# Engineering a minibinder against a nucleotidyltransferase domain

The target is a polymerase beta nucleotidyltransferase domain-containing protein from Candidatus Liptonbacteria.

Target sequence, possibly one domain of the protein: MKLENYQADKLKKEVLRIISKHLDLRDCKVFFFGSRINGKAEEGSDIDIGLEGDKSVSLATLAKINEEFEELPIFYKIQAVDFFGADDRFKIVAKEKVEFLN

Starting minibinder sequence: QSELEELLEAAKELYPKFERQLKDVEREIAEVKASGGDEDSEKEYKELKRMKKNLLRTIRSMNRYIEFLEREIKEENQ

Predicted complex (target, then binder):
């Protein structure tokens, strides 16, 4: 994924650090999704993070995670979305349309 | 089914669940407003408003993703 004015590896580490405060990363896949993966996003658009684990993430927990993302010193708005309930499709899907962080 | 179609199906399967969650949160907000006036009700109201804000952004993100996937599938089939 390409980002204006920020290194993708640093962003991945910060995203995982924040999520790990609230979720067990051994049980949850974390991935970038949306138009930024193929470089087609408008400049300044949101960064979308997908979560897919073995149980749903509560709305309160998601709100806390997204609030912590807003505190990051970056120009992008980051939003985590819980994909629980879409079954195991993301465990086997090829990576051109999503980018796994873990 | 292609990988794009699998992703699209997954996104479309999840979307109604987010809409139901939004309706539930909106109902809870109305109930707290009807019975509120103390400190505990105010705290609950703020928490519910945060959850509503997050759900609205989630729905927007999923709509953009679904549109993106539909466009990619159309291009792949051309």
């Amino acid at each position: 994924m390409k980002l204006e004015n920020y290194q993708a590896d640093k962003l991945k580490k910060e995203v995982l650090r924040i999520i790990s405060k609230h979720l067990d990363l051994r049980d949850c896949k974390v991935f970038f999704f949306g138009s930024r993966i193929n470089g087609k996003a408008e400049e300044g658009s949101d960064i979308d993070i997908g979560l897919e684990g073995d149980k749903s993430v509560s709305l309160a927990t998601l709100a806390k995670i997204n609030e912590e993302f807003e505190e990051l010193p970056i120009f992008y708005k980051i939003q985590a979305v819980d994909f629980f309930g879409a079954d195991d499709r993301f465990k086997i899907v090829a990576k051109e349309k999503v980018e796994f962080l873990n | 089914q292609s990988e794009l179609e699998e992703l699209l199906e997954a996104a479309k399967e999840l979307y109604p669940k987010f809409e139901r969650q939004l309706k539930d949160v909106e109902r809870e907000i109305a109930e707290v407003k009807a019975s509120g006036g103390d400190e505990d009700s105010e705290k609950e109201y703020k928490e519910l408003k945060r959850m509503k804000k997050n759900l609205l952004r989630t729905i927007r993100s999923m709509n953009r993703y679904i549109e993106f996937l539909e466009r990619e599938i159309k291009e792949e089939n051309q």

All structures and binding outcomes described here are computational predictions, not measurements.

## Candidate 1: T58W

Compared with the starting binder, our initial working design, the T58W variant ranks far lower for predicted binding. T58, on the binder's second helix, hydrogen bonds to target Q79 and rests against target V81. With tryptophan there, the binder cannot be placed reliably on the target. A reasonable inference is that the indole ring is too large for the space threonine occupies. T58 stays.

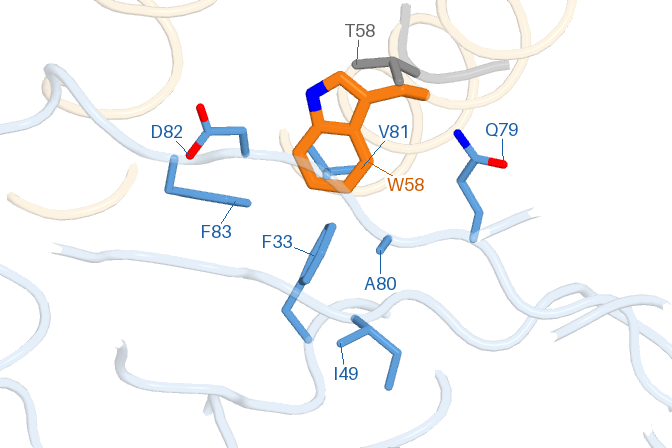
T58W laid onto the earlier design's pose, with the old side chain gray, the new one orange, and target residues including F33, Q79, V81 and F83 blue. Only one of the repeated predictions is pictured each time, with dashes for its possible hydrogen bonds; the text follows the consensus of the predictions, so the two can differ.

## Candidate 2: R50K+S61H

Carrying R50K+S61H, the binder is predicted to be severely impaired in binding relative to the working design. On helix 2, R50 forms a salt bridge with target E67, and S61 hydrogen bonds to target D48. The variant has no dependable bound arrangement. Lysine's shorter reach or histidine's bulk could be responsible, but their effects cannot be separated here. Neither replacement is kept.

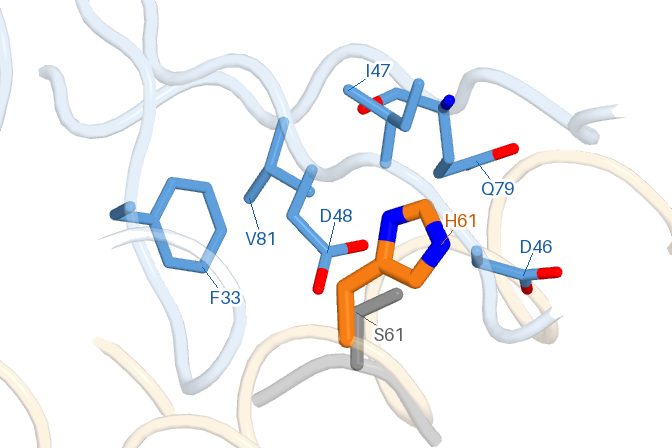
S61H overlaid on the earlier pose, near target F33, D46, D48, Q79 and V81.

## Candidate 3: K53Y

What K53Y produces is weaker predicted binding. K53, on binder helix 2, only grazes target E70, yet the tyrosine variant cannot be positioned with confidence. Removing a positive charge near a carboxylate may cost some attraction, although so faint a contact does not fully explain the result. The working design retains K53.

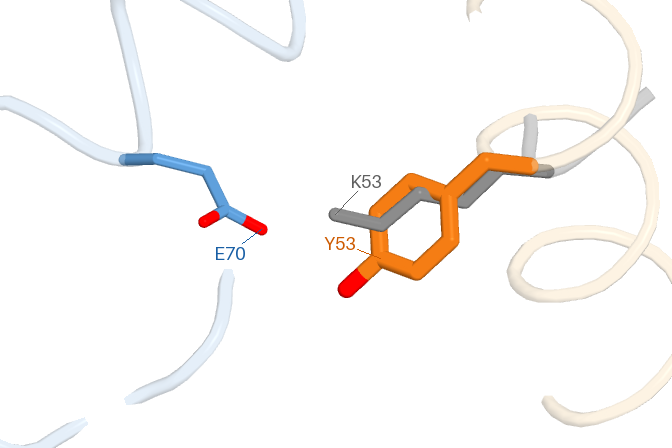
K53Y beside target E70.

## Candidate 4: S61A

The complex with the binder bearing S61A is predicted to be much tighter than with the working design. Serine's hydrogen bond to target D48 disappears, and alanine makes only light contact with target D48, Q79 and V81.

Elsewhere, binder E3 gains a salt bridge to target K97, binder K17 a hydrogen bond to the backbone of target D82, and binder R57 a backbone hydrogen bond with target Q79. Binder N54 and T58 lose hydrogen bonds to that glutamine, and binder E72 loses its salt bridge to target K40.

A hydroxyl must shed water to enter an interface, and in this partly nonpolar site its hydrogen bond may not repay the cost. Alanine also favors a helix more than serine does. S61A joins the working design.

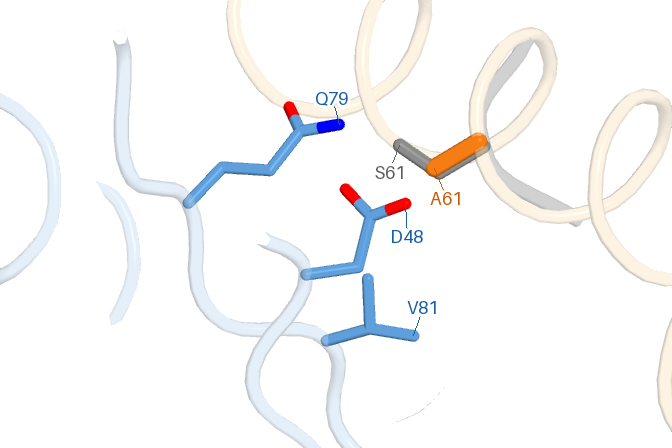
S61A with target D48, Q79 and V81.

## Candidate 5: E3H+K17F

Benchmarked against the working design, the E3H+K17F variant falls far behind in predicted binding. Both positions lie on binder helix 1. E3 lies against target V93 and K97, pairing with the lysine's charge. K17 forms a salt bridge with target D82 and hydrogen bonds to the backbone of target D82 and F84. No trustworthy complex emerges for the variant. Phenylalanine cannot supply those polar bonds, but either replacement may contribute, and both are discarded.

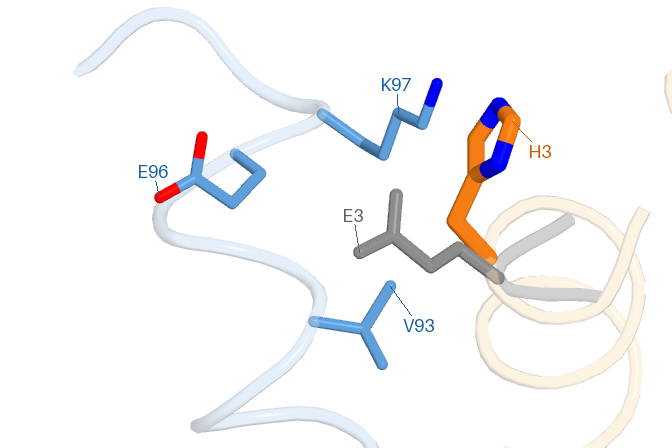
E3H superimposed on the earlier pose, with target V93, E96 and K97.

## Candidate 6: E3K+E47L

With E3K+E47L, the binder is improved in predicted binding over the working design. Binder K3 still lies against target V93 and K97, but its reversed charge now pairs with target E96. On helix 2, L47 settles against target A60, which E47 scarcely reaches. Binder R57 also gains a hydrogen bond to the backbone of target I78, and binder E72 and E75 gain salt bridges to target K40.

Leucine plausibly suits alanine's methyl group better than a carboxylate does, though neither replacement can be credited alone. Both are carried forward alongside S61A.

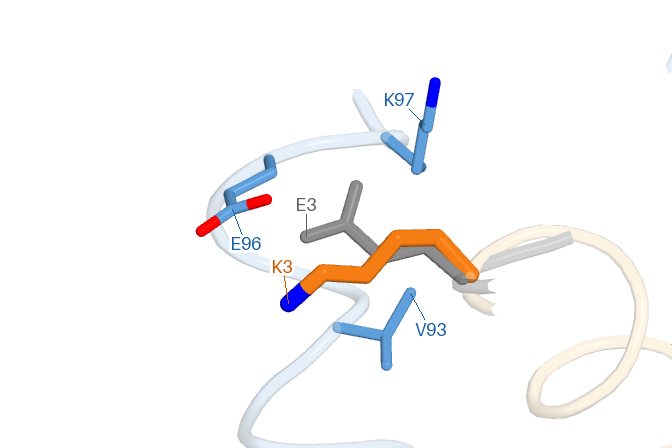
E3K with target V93, E96 and K97.

## Candidate 7: L7F+E72S

L7F+E72S produces much weaker computed binding. On helix 1, L7 nestles among target F90, V93 and K97. F7 keeps K97 but otherwise meets target I92, K95 and V98. Binder K3 and E6 both lose target V93, and K3 loses its salt bridge, suggesting that the ring displaces this end of the helix.

On helix 2, S72 maintains neither E72's hydrogen bond to target N38 nor its salt bridge to target K40. Either disruption could matter, and the pair is set aside.

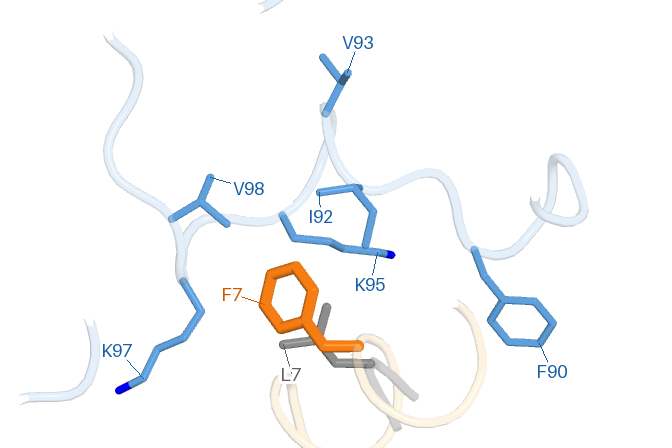
L7F among target F90, I92, V93, K95, K97 and V98.

## Candidate 8: K17I

The complex formed with the K17I binder is expected to be far looser than with the working design. Isoleucine makes no lasting target contact, so the salt bridge to target D82 and the bonds to the backbone of target D82 and F84 vanish. Binder M62 also leaves target V81, while binder K3 gains packing against target E96. This single replacement suggests that lysine's long reach and charged, hydrogen-donating tip form an important anchor. K17 remains.

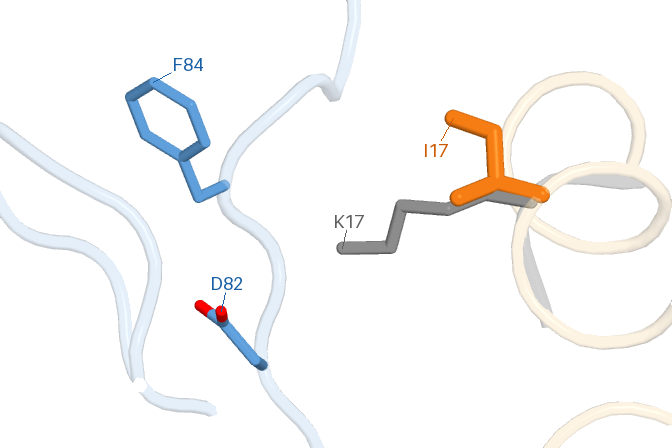
K17I with target D82 and F84.

## Candidate 9: N54E

Set against the working design, the N54E variant ranks much lower for modelled binding. Locally, little changes: on helix 2, both side chains touch target L62 and A63 and hydrogen bond to target N66. Farther away, binder F18, Q21 and L47 lose their respective contacts with target V81, L59 and A60, and gains such as a salt bridge from binder E13 to target R89 do not compensate. A longer, charged side chain may be costly to bury and may disturb the surrounding fit. N54 is retained.

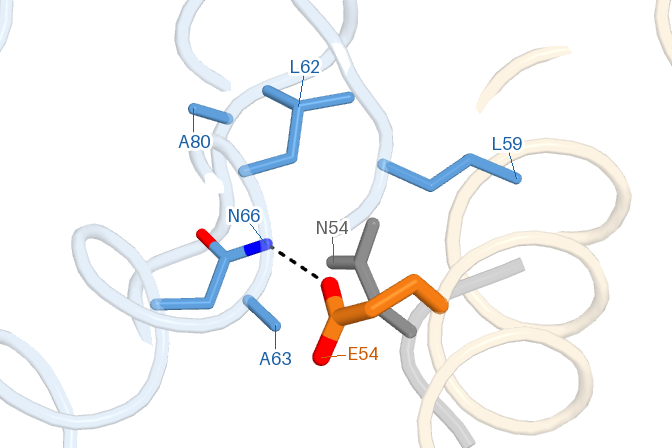
N54E with target L59, L62, A63, N66 and A80.

## Candidate 10: R64H

Carrying R64H, the binder is essentially unchanged in predicted binding. R64, on helix 2, forms salt bridges with target D46 and D48, whereas histidine holds no consistent target contact. The contacts do not explain why this loss is tolerated, a reminder that a visible salt bridge need not give a net benefit. The working design keeps R64.

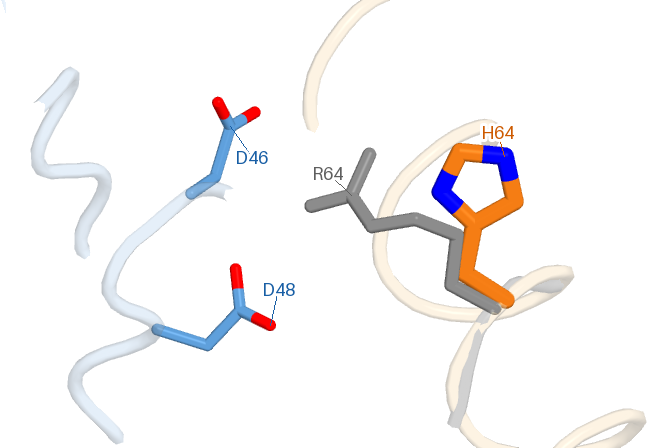
R64H beside target D46 and D48.

## Candidate 11: R50F

The predicted effect of R50F is weaker binding to the target. Phenylalanine lies against target A63 and E67 but cannot reproduce arginine's salt bridge to E67, and binder L47 loses target A60. Charge pairing appears to be worth more here than aromatic surface, so R50 stays.

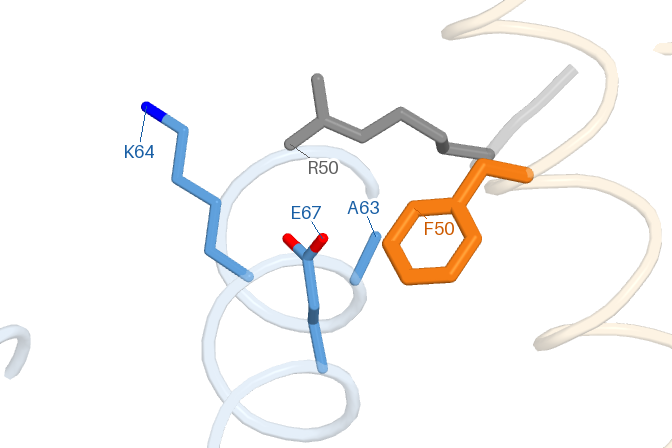
R50F with target A63, K64 and E67.

## Candidate 12: E6D

The complex bearing E6D is predicted to be about as tight as that of the working design. E6, on binder helix 1, rests on target V93, while the shorter aspartate only brushes target R89 and V93. Contacts from binder R57, F68 and E72 to target I78, S35 and K40, respectively, also lapse. These interactions seem dispensable in this setting, but the replacement brings no advantage and is not adopted.

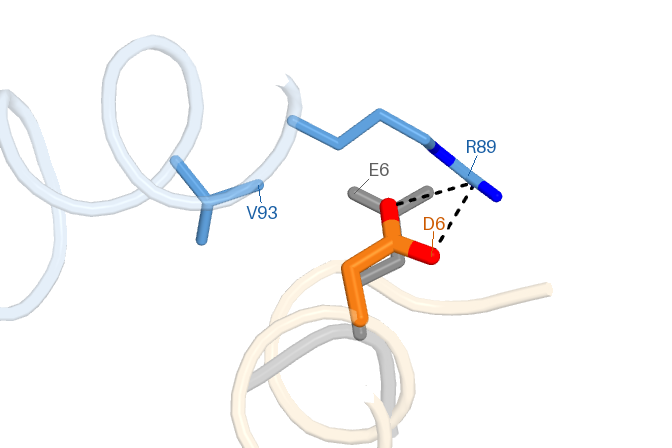
E6D near target R89 and V93.

## Candidate 13: R64K

Relative to the working design, the R64K variant ranks far lower for computed binding. Lysine preserves the positive charge but fails to sustain arginine's salt bridges to target D46 and D48. Binder F68 also loses target S35, and binder E72 its salt bridge to target K40.

It is tempting to blame these losses, yet R64H gives up the former and E6D the latter without evident harm. The contacts alone therefore leave this large drop unexplained. R64 is kept.

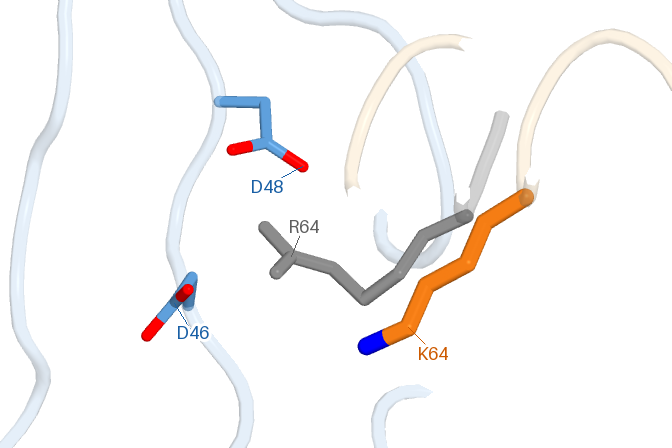
R64K beside target D46 and D48.

## Candidate 14: F68K

With F68K, the binder is predicted to be greatly impaired in binding. F68, toward the end of helix 2, covers target G34, S35 and N38. The lysine variant yields no credible placement. A flat ring can lie over the backbone exposed at a glycine, and a flexible, charged chain is probably a poor substitute. F68 remains in the working design.

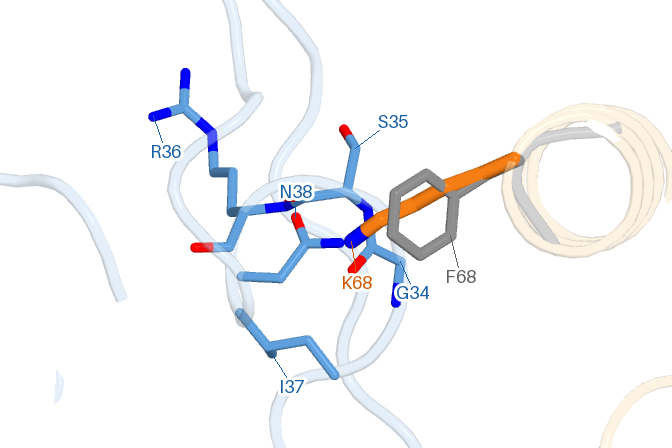
F68K laid onto the earlier pose, along target G34 through N38.

## Candidate 15: T58S

What T58S brings is a weaker predicted hold on the target. Serine still touches target V81, but binder M62 no longer does, and binder K3 and L47 lose target K97 and A60, respectively. New contacts from binder L4 to target K97 and from binder E13 to target R89 do not make up the difference. Together with T58W, this suggests a site closely matched to threonine's size and branched shape. T58 is retained.

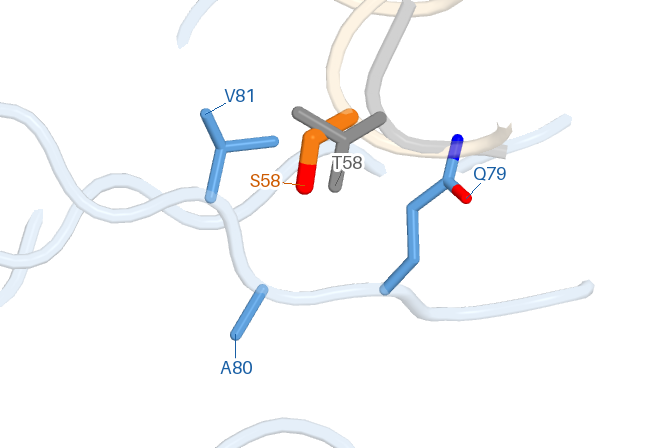
T58S with target Q79, A80 and V81.

## Candidate 16: E6W+F68H

The modelled complex with E6W+F68H is likely no different in strength from that of the working design. Binder W6 contacts target R89 as well as V93, whereas H68 merely skims target G34, giving up phenylalanine's broader coverage. Binder R57 and E75 lose their bonds to target I78 and K40, respectively. Histidine's ring may be an adequate substitute, or a gain at position 6 may mask a loss at 68. Neither replacement is adopted.

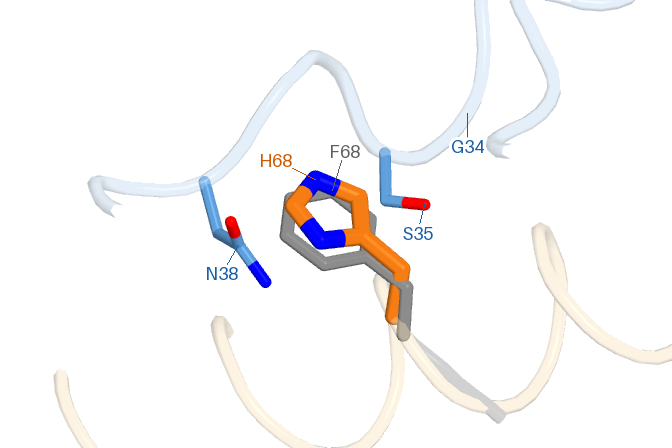
F68H with target G34, S35 and N38.

## Candidate 17: E6M

The E6M variant ranks about level with the working design for predicted binding. Methionine leans on target V93 just as glutamate does, and binder K3 adds packing against target E96. As with E6D, the result suggests that position 6 is undemanding about its side chain. E6 stays.

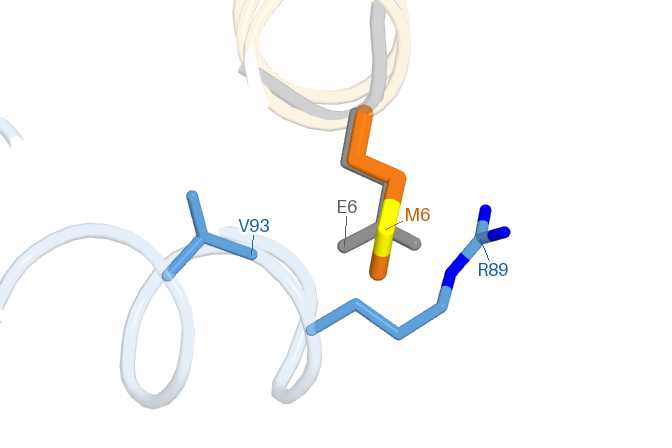
E6M near target R89 and V93.

## Candidate 18: E6T+A61R

Bearing E6T+A61R, the binder is far poorer in predicted binding than the working design. Beforehand, binder E6 touches target V93, and A61 sits just within reach of target F33, D48, Q79 and V81. Afterward, the binder's position is unresolved. Since position 6 tolerates other replacements, crowding by arginine is the likelier cause, despite the nearby acid, although this pair does not isolate it. Both are discarded.

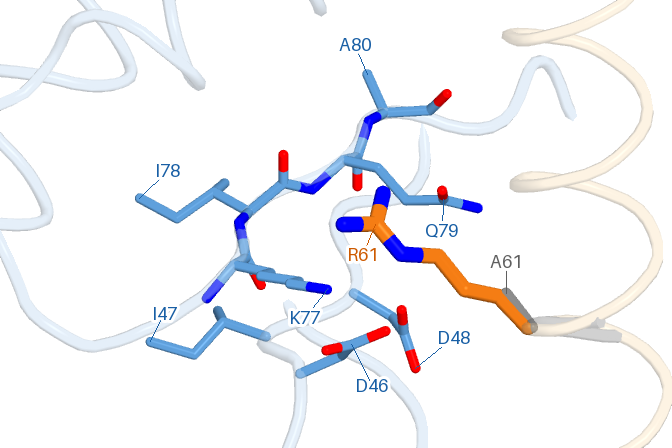
A61R overlaid on the earlier pose, with target residues including D46, D48, K77 and Q79.

## Candidate 19: A61V

A61V produces tighter predicted binding than the working design. Where alanine makes only glancing contact, valine fits against target F33, D48 and Q79. Binder N54 gains hydrogen bonds with target Q79, one involving backbone, while binder R57 loses its bond to target I78, and binder K3 and R64 lose packing against target K97 and D46, respectively. Valine's extra methyl groups probably fill space that alanine leaves empty, without burying a polar group as serine does. A61V is carried forward.

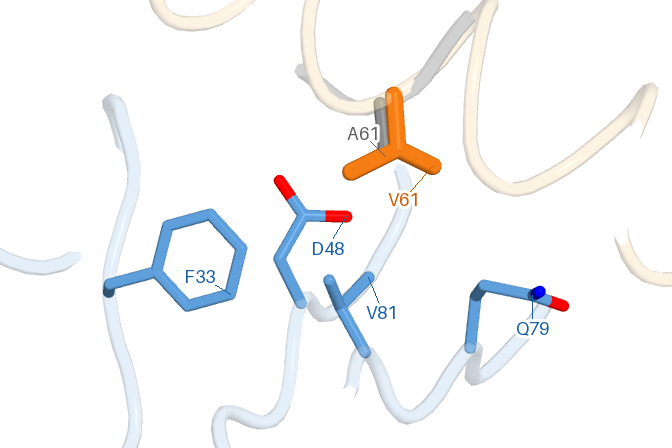
A61V with target F33, D48, Q79 and V81.

## The final design

The best design is E3K+E47L+S61V relative to the start. Its predicted binding is far better than the starting binder's, and its interface is modelled with confidence.

Final sequence: QSKLEELLEAAKELYPKFERQLKDVEREIAEVKASGGDEDSEKEYKLLKRMKKNLLRTIRVMNRYIEFLEREIKEENQ

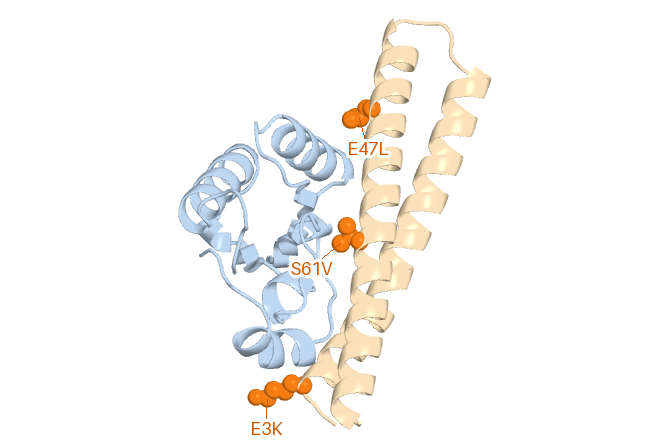
The whole final complex, with the target pale blue, the binder pale orange, and side chains that differ from the start as orange spheres.

## What this target wants from a binder

The predictions favor compact side chains where binder helix 2 crosses target F33, D48, Q79 and V81. Position 61 gives the clearest gains: alanine is much better than serine, and valine better still. Threonine suits position 58 and neutral asparagine suits 54. Bulk is best avoided here, as tryptophan at 58 indicates and the paired candidates with histidine or arginine at 61 suggest.

Around this center, the predictions favor binder K17 for target D82 and the adjacent backbone, R50 for target E67, and lysine over tyrosine at 53. Position 68 prefers a ring to lysine against target G34. Binder K3 and L47 help as a pair, facing target E96 and A60, and keeping L7 against target F90 and V93 is prudent, though that evidence also comes from a pair.

Binder position 6 accepts varied chemistry, while 64 accepts arginine or histidine but not lysine. Even conservative replacements need checking, since both T58S and R64K weaken predicted binding.